Refining a nanobody against a PEGA domain-containing protein

The starting design is a 112-residue nanobody that sits against the strands and adjoining loops of a PEGA domain-containing protein from Candidatus Scalindua sp.

Target sequence: MNKKNYFYVILLIGSIFLNGCRTMQLYTGDRLPREEVAIIKTNMESWFRNTWISEIDGKPVGIMNTKVEVLPGAHTLRIKVKDSEFAQPVYVGVDTISFEAEAGHIYRVDGKVKRVEAVTWVIDEETNAPVTRGRKMQLEDSK

Starting nanobody: EVQLVESGGGLVQAGGSLRLSCVASGISLSDDLLAWYRQPPGNERDWVATIKGGKTGYADSVKGRFTVSRDNAKNTLYLQMNSLEPEDTATYYCWDIGDSIWGQGTLVTVSS

In silico complex, binder last:
């Protein structure tokens, strides 16, 4: 077997994996270097609660867009919160959080859900700092 | 009644040290994200330090000088402040972000 043929197969596989990554770019123009943009992680995985970013700056974000690149500066997140258990009513909430993003930083939404209440905030993963206050909301029966 | 009560503030000369305490009652501080904020005279509250589990974070202005810690058995959050500067003068508040509860604050005054 020719080593060059194996090399081309490896390159093709690598290209497929890179094209399969769903890092959404929320600004126009060519993709900027990593250190010039901020990243917003859209999913929050916790066995106690489900908190998702559904929109950034009014633009929809799918659950398969796990990372979104944005310009530094002010951004507004629409956040959905869900609390559900076996054979229990599903409780839901929607809120909006705004924060200032710094270039080269990574942000996520964090939260605490206690039955029909939730508190949510944004964390800067580079500093471990909350960059918003905790926002308290009441959750409502989805039915 | 749910409360966070700060203590340990006072007047100190520049270069000195203070240890602030924040005792919780009516709630458990357990694995909540806990933070210290400060409000300098005439200004808004600024973030100082955060602790969640074993991870900590600090504002650049206090890195290397301040240490946040927690004693779950005493339901108490601490802030060790070393090498204090006049710019550290503020009312210091503890915050349990997950329960959206602030303490009443403790005043720290650093004189030159």
């Amino acid at each position: 077997m020719n080593k060059k043929n194996y090399f081309y197969v490896i390159l093709l596989i690598g290209s497929i994996f890179l094209n399969g990554c769903r890092t959404m770019q929320l600004y126009t123009g060519d993709r900027l270097p990593r250190e010039e943009v901020a990243i917003i992680k859209t999913n929050m995985e916790s066995w106690f609660r489900n908190t998702w970013i559904s929109e950034i700056d009014g633009k929809p974000v799918g659950i398969m867009n796990t990372k979104v690149e944005v310009l530094p500066g002010a951004h507004t997140l629409r956040i959905k919160v869900k609390d559900s258990e076996f054979a229990q009513p599903v409780y839901v909430g929607v809120d909006t959080i705004s924060f200032e993003a710094e270039a080269g930083h990574i942000y996520r939404v964090d939260g605490k859900v206690k039955r029909v209440e939730a508190v949510t905030w944004v964390i800067d993963e580079e500093t471990n700092a909350p960059v918003t206050r905790g926002r308290k909301m009441q959750l409502e029966d989805s039915k | 009644e749910v409360q966070l009560v700060e203590s340990g503030g006072g007047l100190v000369q520049a270069g000195g040290s203070l240890r602030l305490s924040c005792v919780a009652s009516g709630i458990s501080l357990s694995d909540d994200l806990l933070a210290w904020y400060r409000q300098p005279p005439g200004n808004e509250r600024d973030w100082v330090a955060t602790i969640k589990g074993g991870k900590t974070g600090y504002a650049d202005s206090v890195k290397g000088r301040f240490t946040v810690s927690r004693d779950n058995a005493k339901n108490t959050l601490y802030l060790q402040m070393n090498s204090l500067e006049p710019e550290d003068t503020a009312t210091y508040y503890c915050w349990d972000i997950g329960d959206s509860i602030w303490g009443q604050g403790t005043l720290v005054t650093v004189s030159s």

Residues are numbered sequentially along each chain, not by an antibody scheme. The binder's L33 (CDR1) rests on target W121 and I123, and its I97 (CDR3) on target W121, P130 and G134. Framework W47 meets target A129 and P130, and T50 (CDR2) leans on the same proline. Around this largely nonpolar centre, binder W95 lies against target R133, binder D32 forms a salt bridge with target K112, and binder D99 pairs with both K112 and K114.

All structures and binding effects here are computed, and none has been tested by experiment. Each candidate is made from, and compared with, the best design so far, called the working design.

1. With T50→S and G57→R in place, the target is predicted to be engaged less well than by the starting design. In CDR2, T50 had rested on target P130 while G57 grazed T127 and N128. The candidate has no reliable pose, perhaps because arginine needs far more room than glycine.

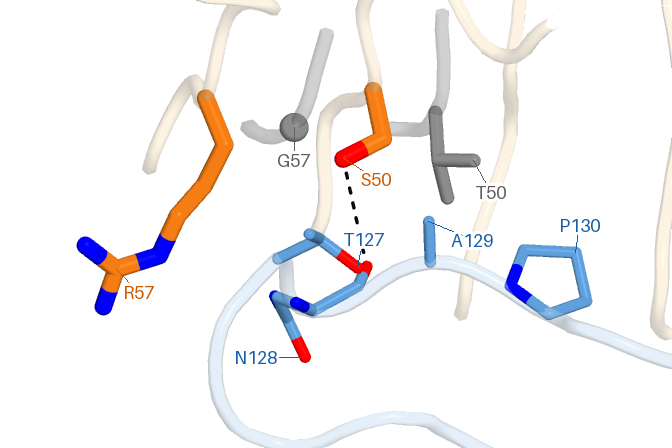
T50→S and G57→R near target T127 to P130, with old side chains gray, new ones orange and target residues blue. Throughout, dashed lines are the polar contacts of just the one model drawn; the text goes by what most predictions agree on, which may be fewer bonds.

2. The variant with L33→I and T50→R may well bind less tightly than the working design, the prediction suggests. The original residues covered target W121, I123 and P130, and their successors cannot be placed with confidence. Altered branching or a long, charged side chain could each disturb this nonpolar patch.

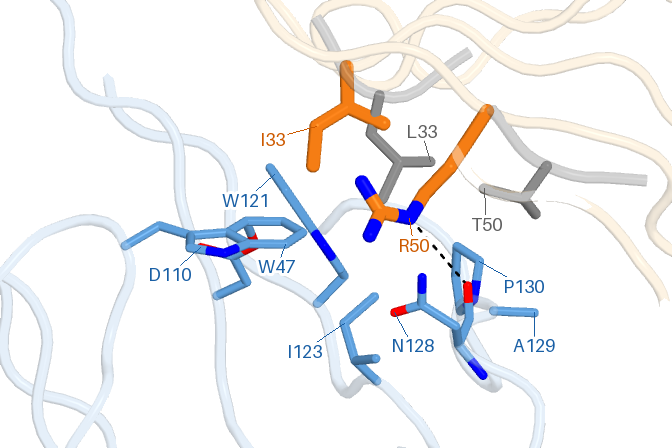
T50→R and L33→I beside target W121, I123 and P130.

3. For L29→I and T50→S, the prediction is an improvement, and both are carried forward. Position 29 in CDR1 makes no lasting target contact with either side chain. Serine 50, lacking threonine's methyl group, only brushes target N128, A129 and P130. These contacts do not explain the gain, and neither replacement can be credited alone.

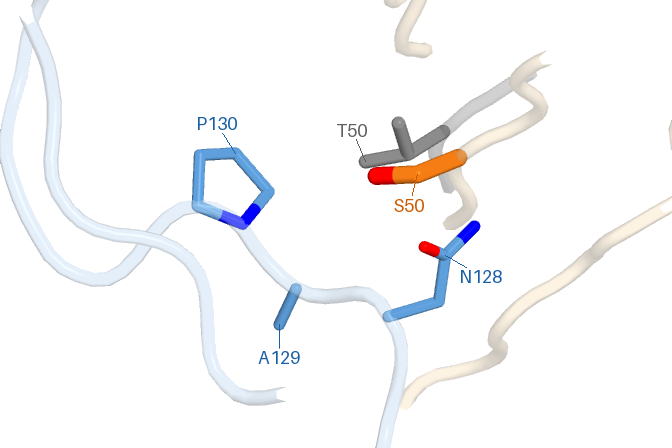
T50→S beside target N128, A129 and P130.

4. What G98→S does is boost predicted binding, so it joins the working design. This CDR3 glycine only skimmed target K112, V119 and W121, whereas serine settles against K112 and W121. A small side chain probably fills spare space, outweighing the loss of binder I97's contact with target G134.

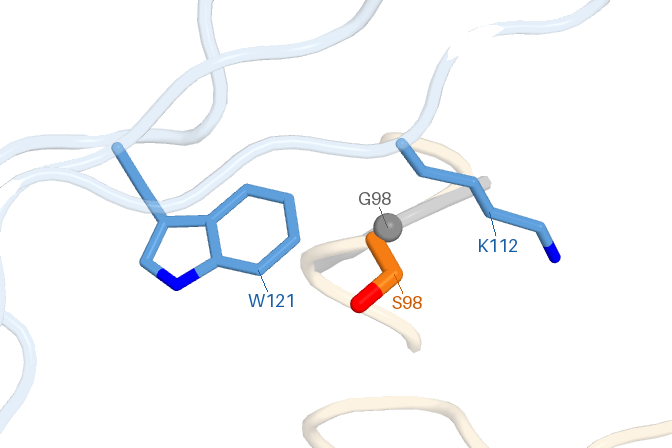
G98→S beside target K112 and W121.

5. Computationally, the binder carrying S50→Q and W95→N compares very unfavorably with the working design. There, S50 now makes a hydrogen bond to the backbone of target N128, and W95 lies against target R133. No dependable pose emerges for the candidate. Glutamine may be too long to keep that bond, and asparagine offers the arginine no broad ring.

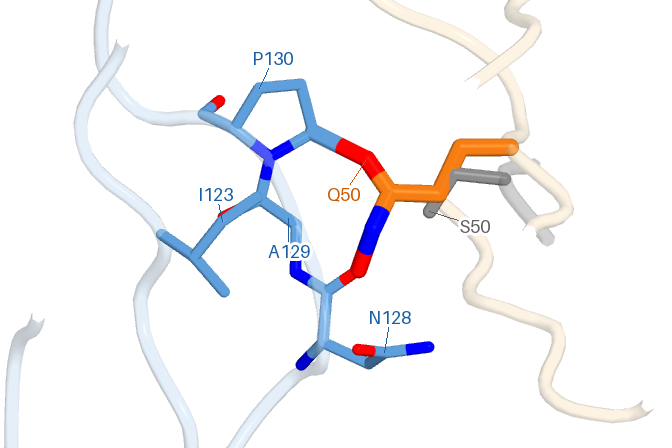
S50→Q near target I123, N128 and P130.

6. With L33→Y and G57→R in place, modelled engagement of the target is far worse, and the pose is uncertain. Tyrosine may be too bulky for leucine's place on target W121 and I123. Arginine 57 could also crowd target T127 and N128, as suspected in candidate 1.

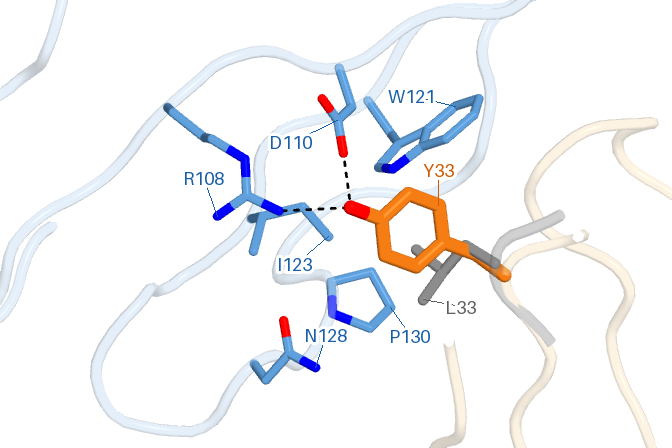
L33→Y near target W121, I123 and P130.

7. The I97→V and S100→D variant is expected to bind less tightly than the working design. Valine keeps isoleucine's contacts with target W121 and P130, while CDR3 position 100 moves from target V119 to G134. Binder W47 trades target P130 for T127, and binder W95 picks up P130. The new charge or this shift in seating may be responsible.

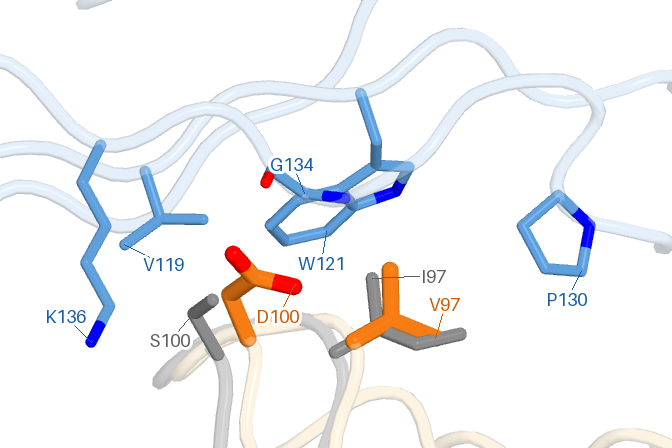
I97→V and S100→D with target V119, W121, P130 and G134.

8. For S98→R and S100→E, the prediction is a large setback. The two serines had fitted against target K112, W121 and V119, and no trustworthy pose remains. Arginine would bring bulk and positive charge close to K112, although the glutamate may share the blame.

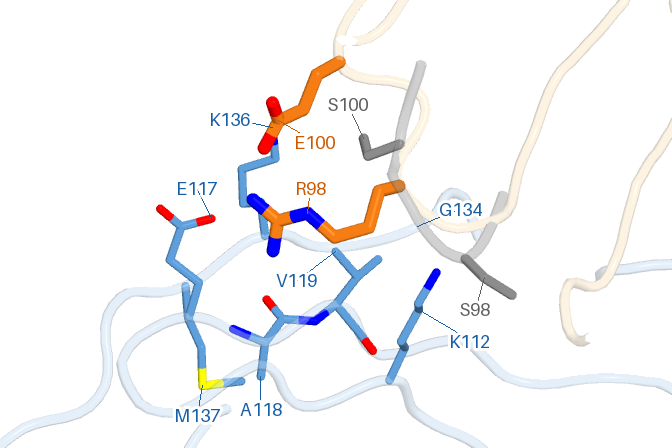
S98→R and S100→E laid onto the earlier design's pose, near target K112, V119 and K136.

9. The effect of G57→S is to reduce predicted binding. Where glycine made only glancing contact, serine presses against target N128 and forms a hydrogen bond with it. However, binder S50 loses its bond to the backbone of that same residue. The new bond apparently comes at the price of a more useful arrangement.

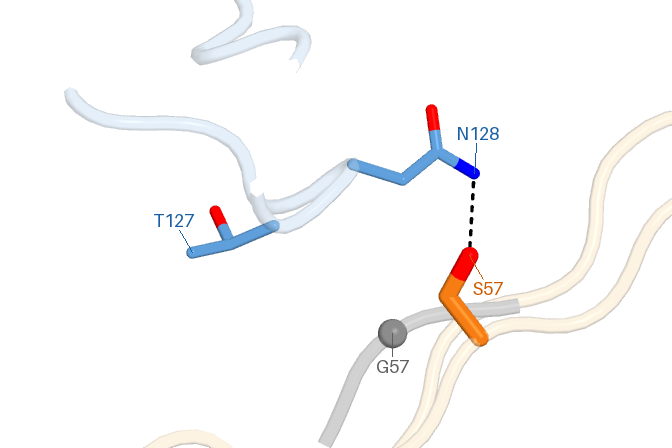
G57→S beside target T127 and N128.

10. Computationally, the binder carrying D99→W and S100→L compares unfavorably with the working design. Tryptophan touches target K114 but gives up the salt bridges to K112 and K114. Leucine retains target V119 and also reaches G134 and K136. Other contacts shift, with binder W95 leaving target R133 and binder S98 leaving W121. The added nonpolar contact seems not to repay these losses.

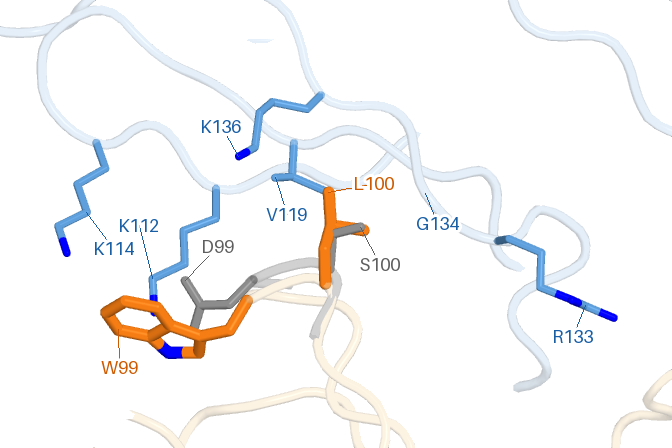
D99→W and S100→L with target K112, K114, V119 and K136.

11. With S50→P and S98→I in place, the target is predicted to be engaged far less well, with no settled pose. Proline cannot donate the hydrogen bond that serine made to target N128, and isoleucine may overfill the space beside target K112 and W121.

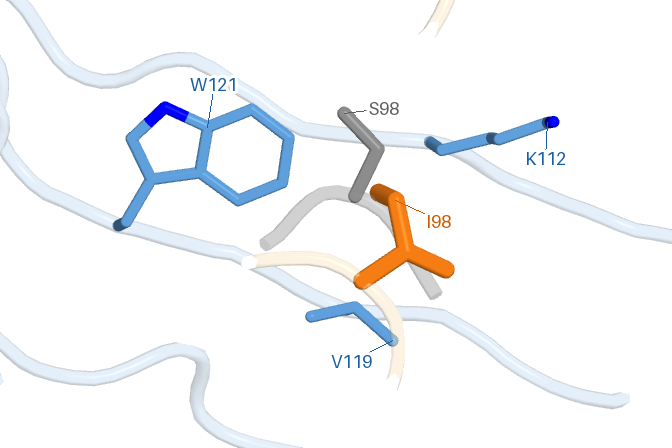
S98→I near target K112, V119 and W121.

12. The Y58→F and I97→L variant may well bind much less tightly, according to the prediction. Y58 in CDR2 had only grazed target T127, whereas I97 sat on target W121 and P130. Leucine's different branching might fit poorly there, but without a reliable pose the cause stays open.

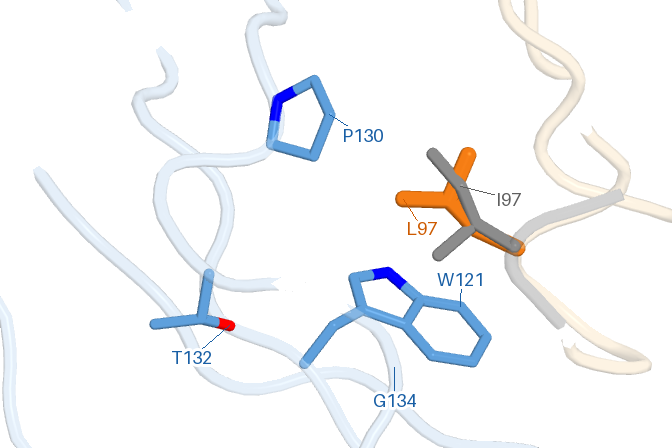
I97→L near target W121, P130 and G134.

13. For L33→I and K55→T, the computed result is a large setback, with no clear placement on the target. Removing the CDR2 lysine should ease repulsion from nearby target R108. Suspicion therefore falls on isoleucine's fit against target W121 and I123, as in candidate 2, though neither candidate isolates it.

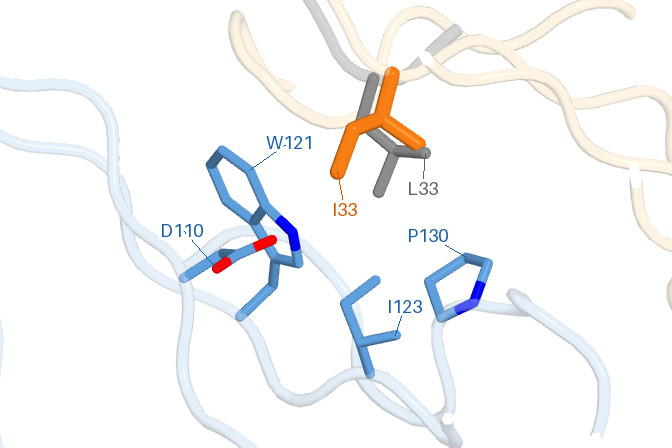
L33→I near target W121, I123 and P130.

14. What S50→T and S98→T do together is sharply reduce predicted binding, leaving the pose unresolved. Each keeps a hydroxyl and adds a methyl group. Threonine 50 was accommodated in the starting design, so crowding between binder position 98 and target K112 and W121 is a plausible cause.

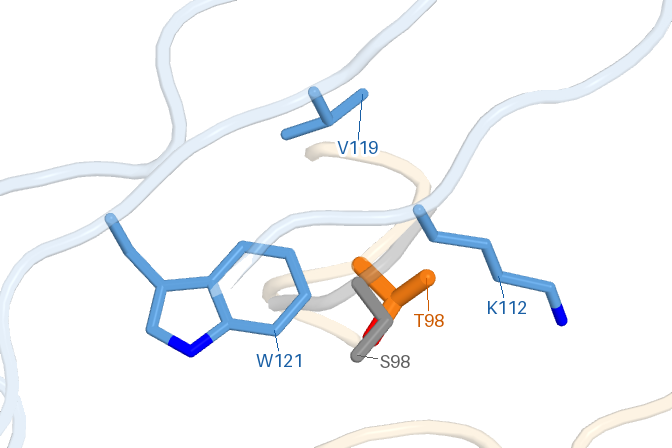
S98→T near target K112, V119 and W121.

15. Computationally, the binder carrying K55→M and S98→T compares very unfavorably with the working design and finds no convincing pose. Methionine removes the like charge near target R108, while threonine again enlarges the residue facing target K112 and W121. The recurrence suggests, without proving, that position 98 has little room for branching.

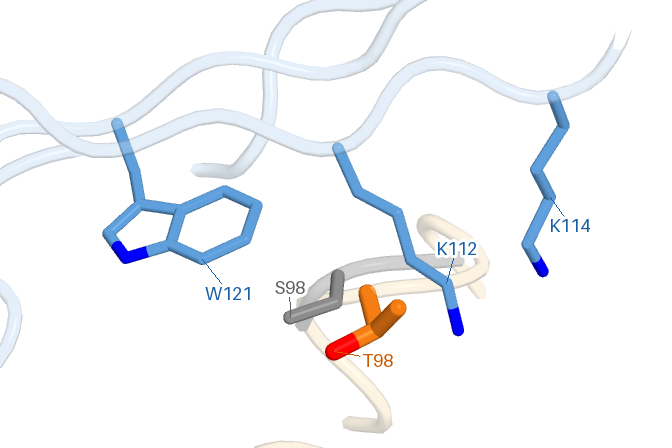
S98→T near target K112, K114 and W121.

16. With W95→Y and I97→V in place, the target is predicted to be engaged far better, and both replacements are kept. Tyrosine preserves the aromatic contact with target R133 and adds a hydrogen bond to the backbone of G134. Valine still covers target W121 and P130. Framework W102 now also meets R133, while binder S100 leaves target V119. Since valine also appeared in the weaker candidate 7, tyrosine is the likelier source of the gain, but it is never tried alone.

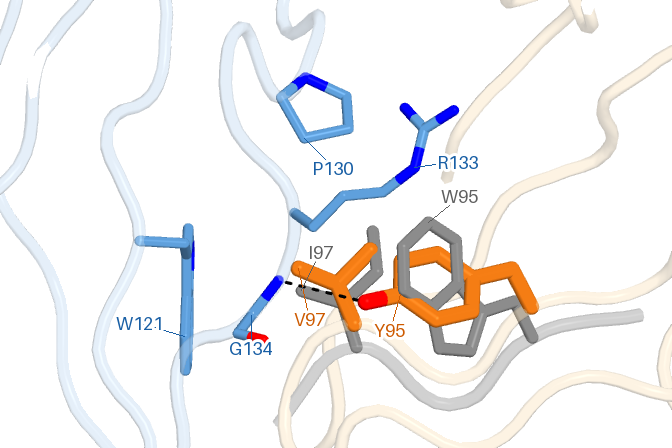
W95→Y and I97→V with target W121, P130, R133 and G134.

17. The L33→T and V97→Y variant is expected to bind much less tightly than the new working design. L33 and V97 had together covered target W121, I123 and P130, and the candidate cannot be placed reliably. Threonine probably supplies too little nonpolar surface, and tyrosine may supply too much bulk.

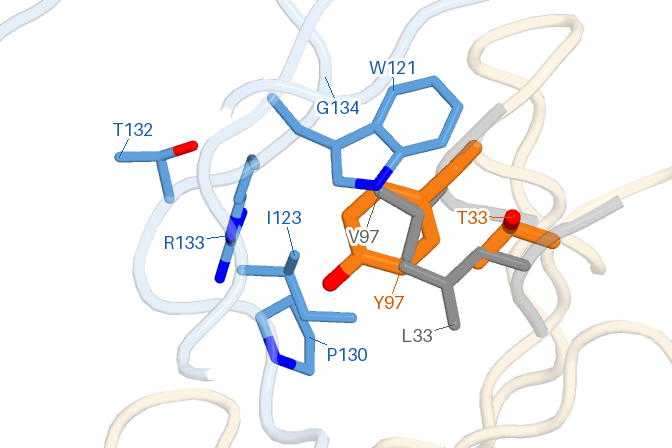
L33→T and V97→Y near target W121, I123 and P130.

18. For D32→R and Y58→Q, the prediction is a large setback. The CDR1 salt bridge with target K112 gives way to two neighbouring positive charges, and binder D99 no longer rests against that lysine. Glutamine 58 grazes target T127 just as tyrosine did, so the charge reversal is the more likely cause.

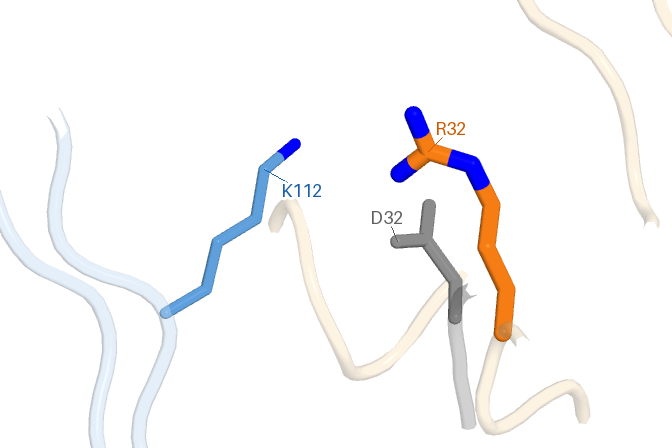
D32→R beside target K112.

The best design overall is candidate 16, which carries L29→I, T50→S, W95→Y, I97→V and G98→S. It is predicted to bind far better than the starting design, and its interface is modelled with confidence.

Final nanobody: EVQLVESGGGLVQAGGSLRLSCVASGISISDDLLAWYRQPPGNERDWVASIKGGKTGYADSVKGRFTVSRDNAKNTLYLQMNSLEPEDTATYYCYDVSDSIWGQGTLVTVSS

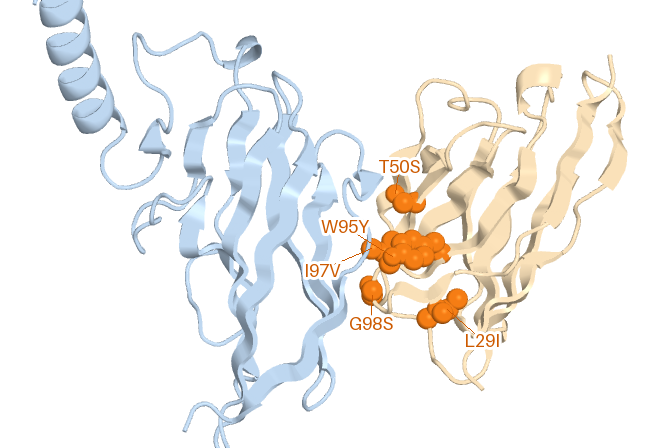
The whole final complex, with the target pale blue, the binder pale orange and side chains that differ from the start as orange spheres.

The predictions favor a binder that covers target W121, I123 and P130 with moderately sized nonpolar side chains, here L33 and V97, supported by framework W47. They favor acidic residues at binder positions 32 and 99 to pair with target K112, and aromatic rings at 95 and 102 against target R133. Binder S50, Y95 and S100 supply hydrogen bonds to the target backbone at N128 and G134. Small residues suit the close approaches, with serine at binder position 98 and glycine at 57.

The changes to avoid, inferred mostly from paired replacements, are positive charge facing target K112, loss of its salt bridges, larger side chains at binder positions 50, 57 and 98, and bulky rings or altered branching at 33 and 97.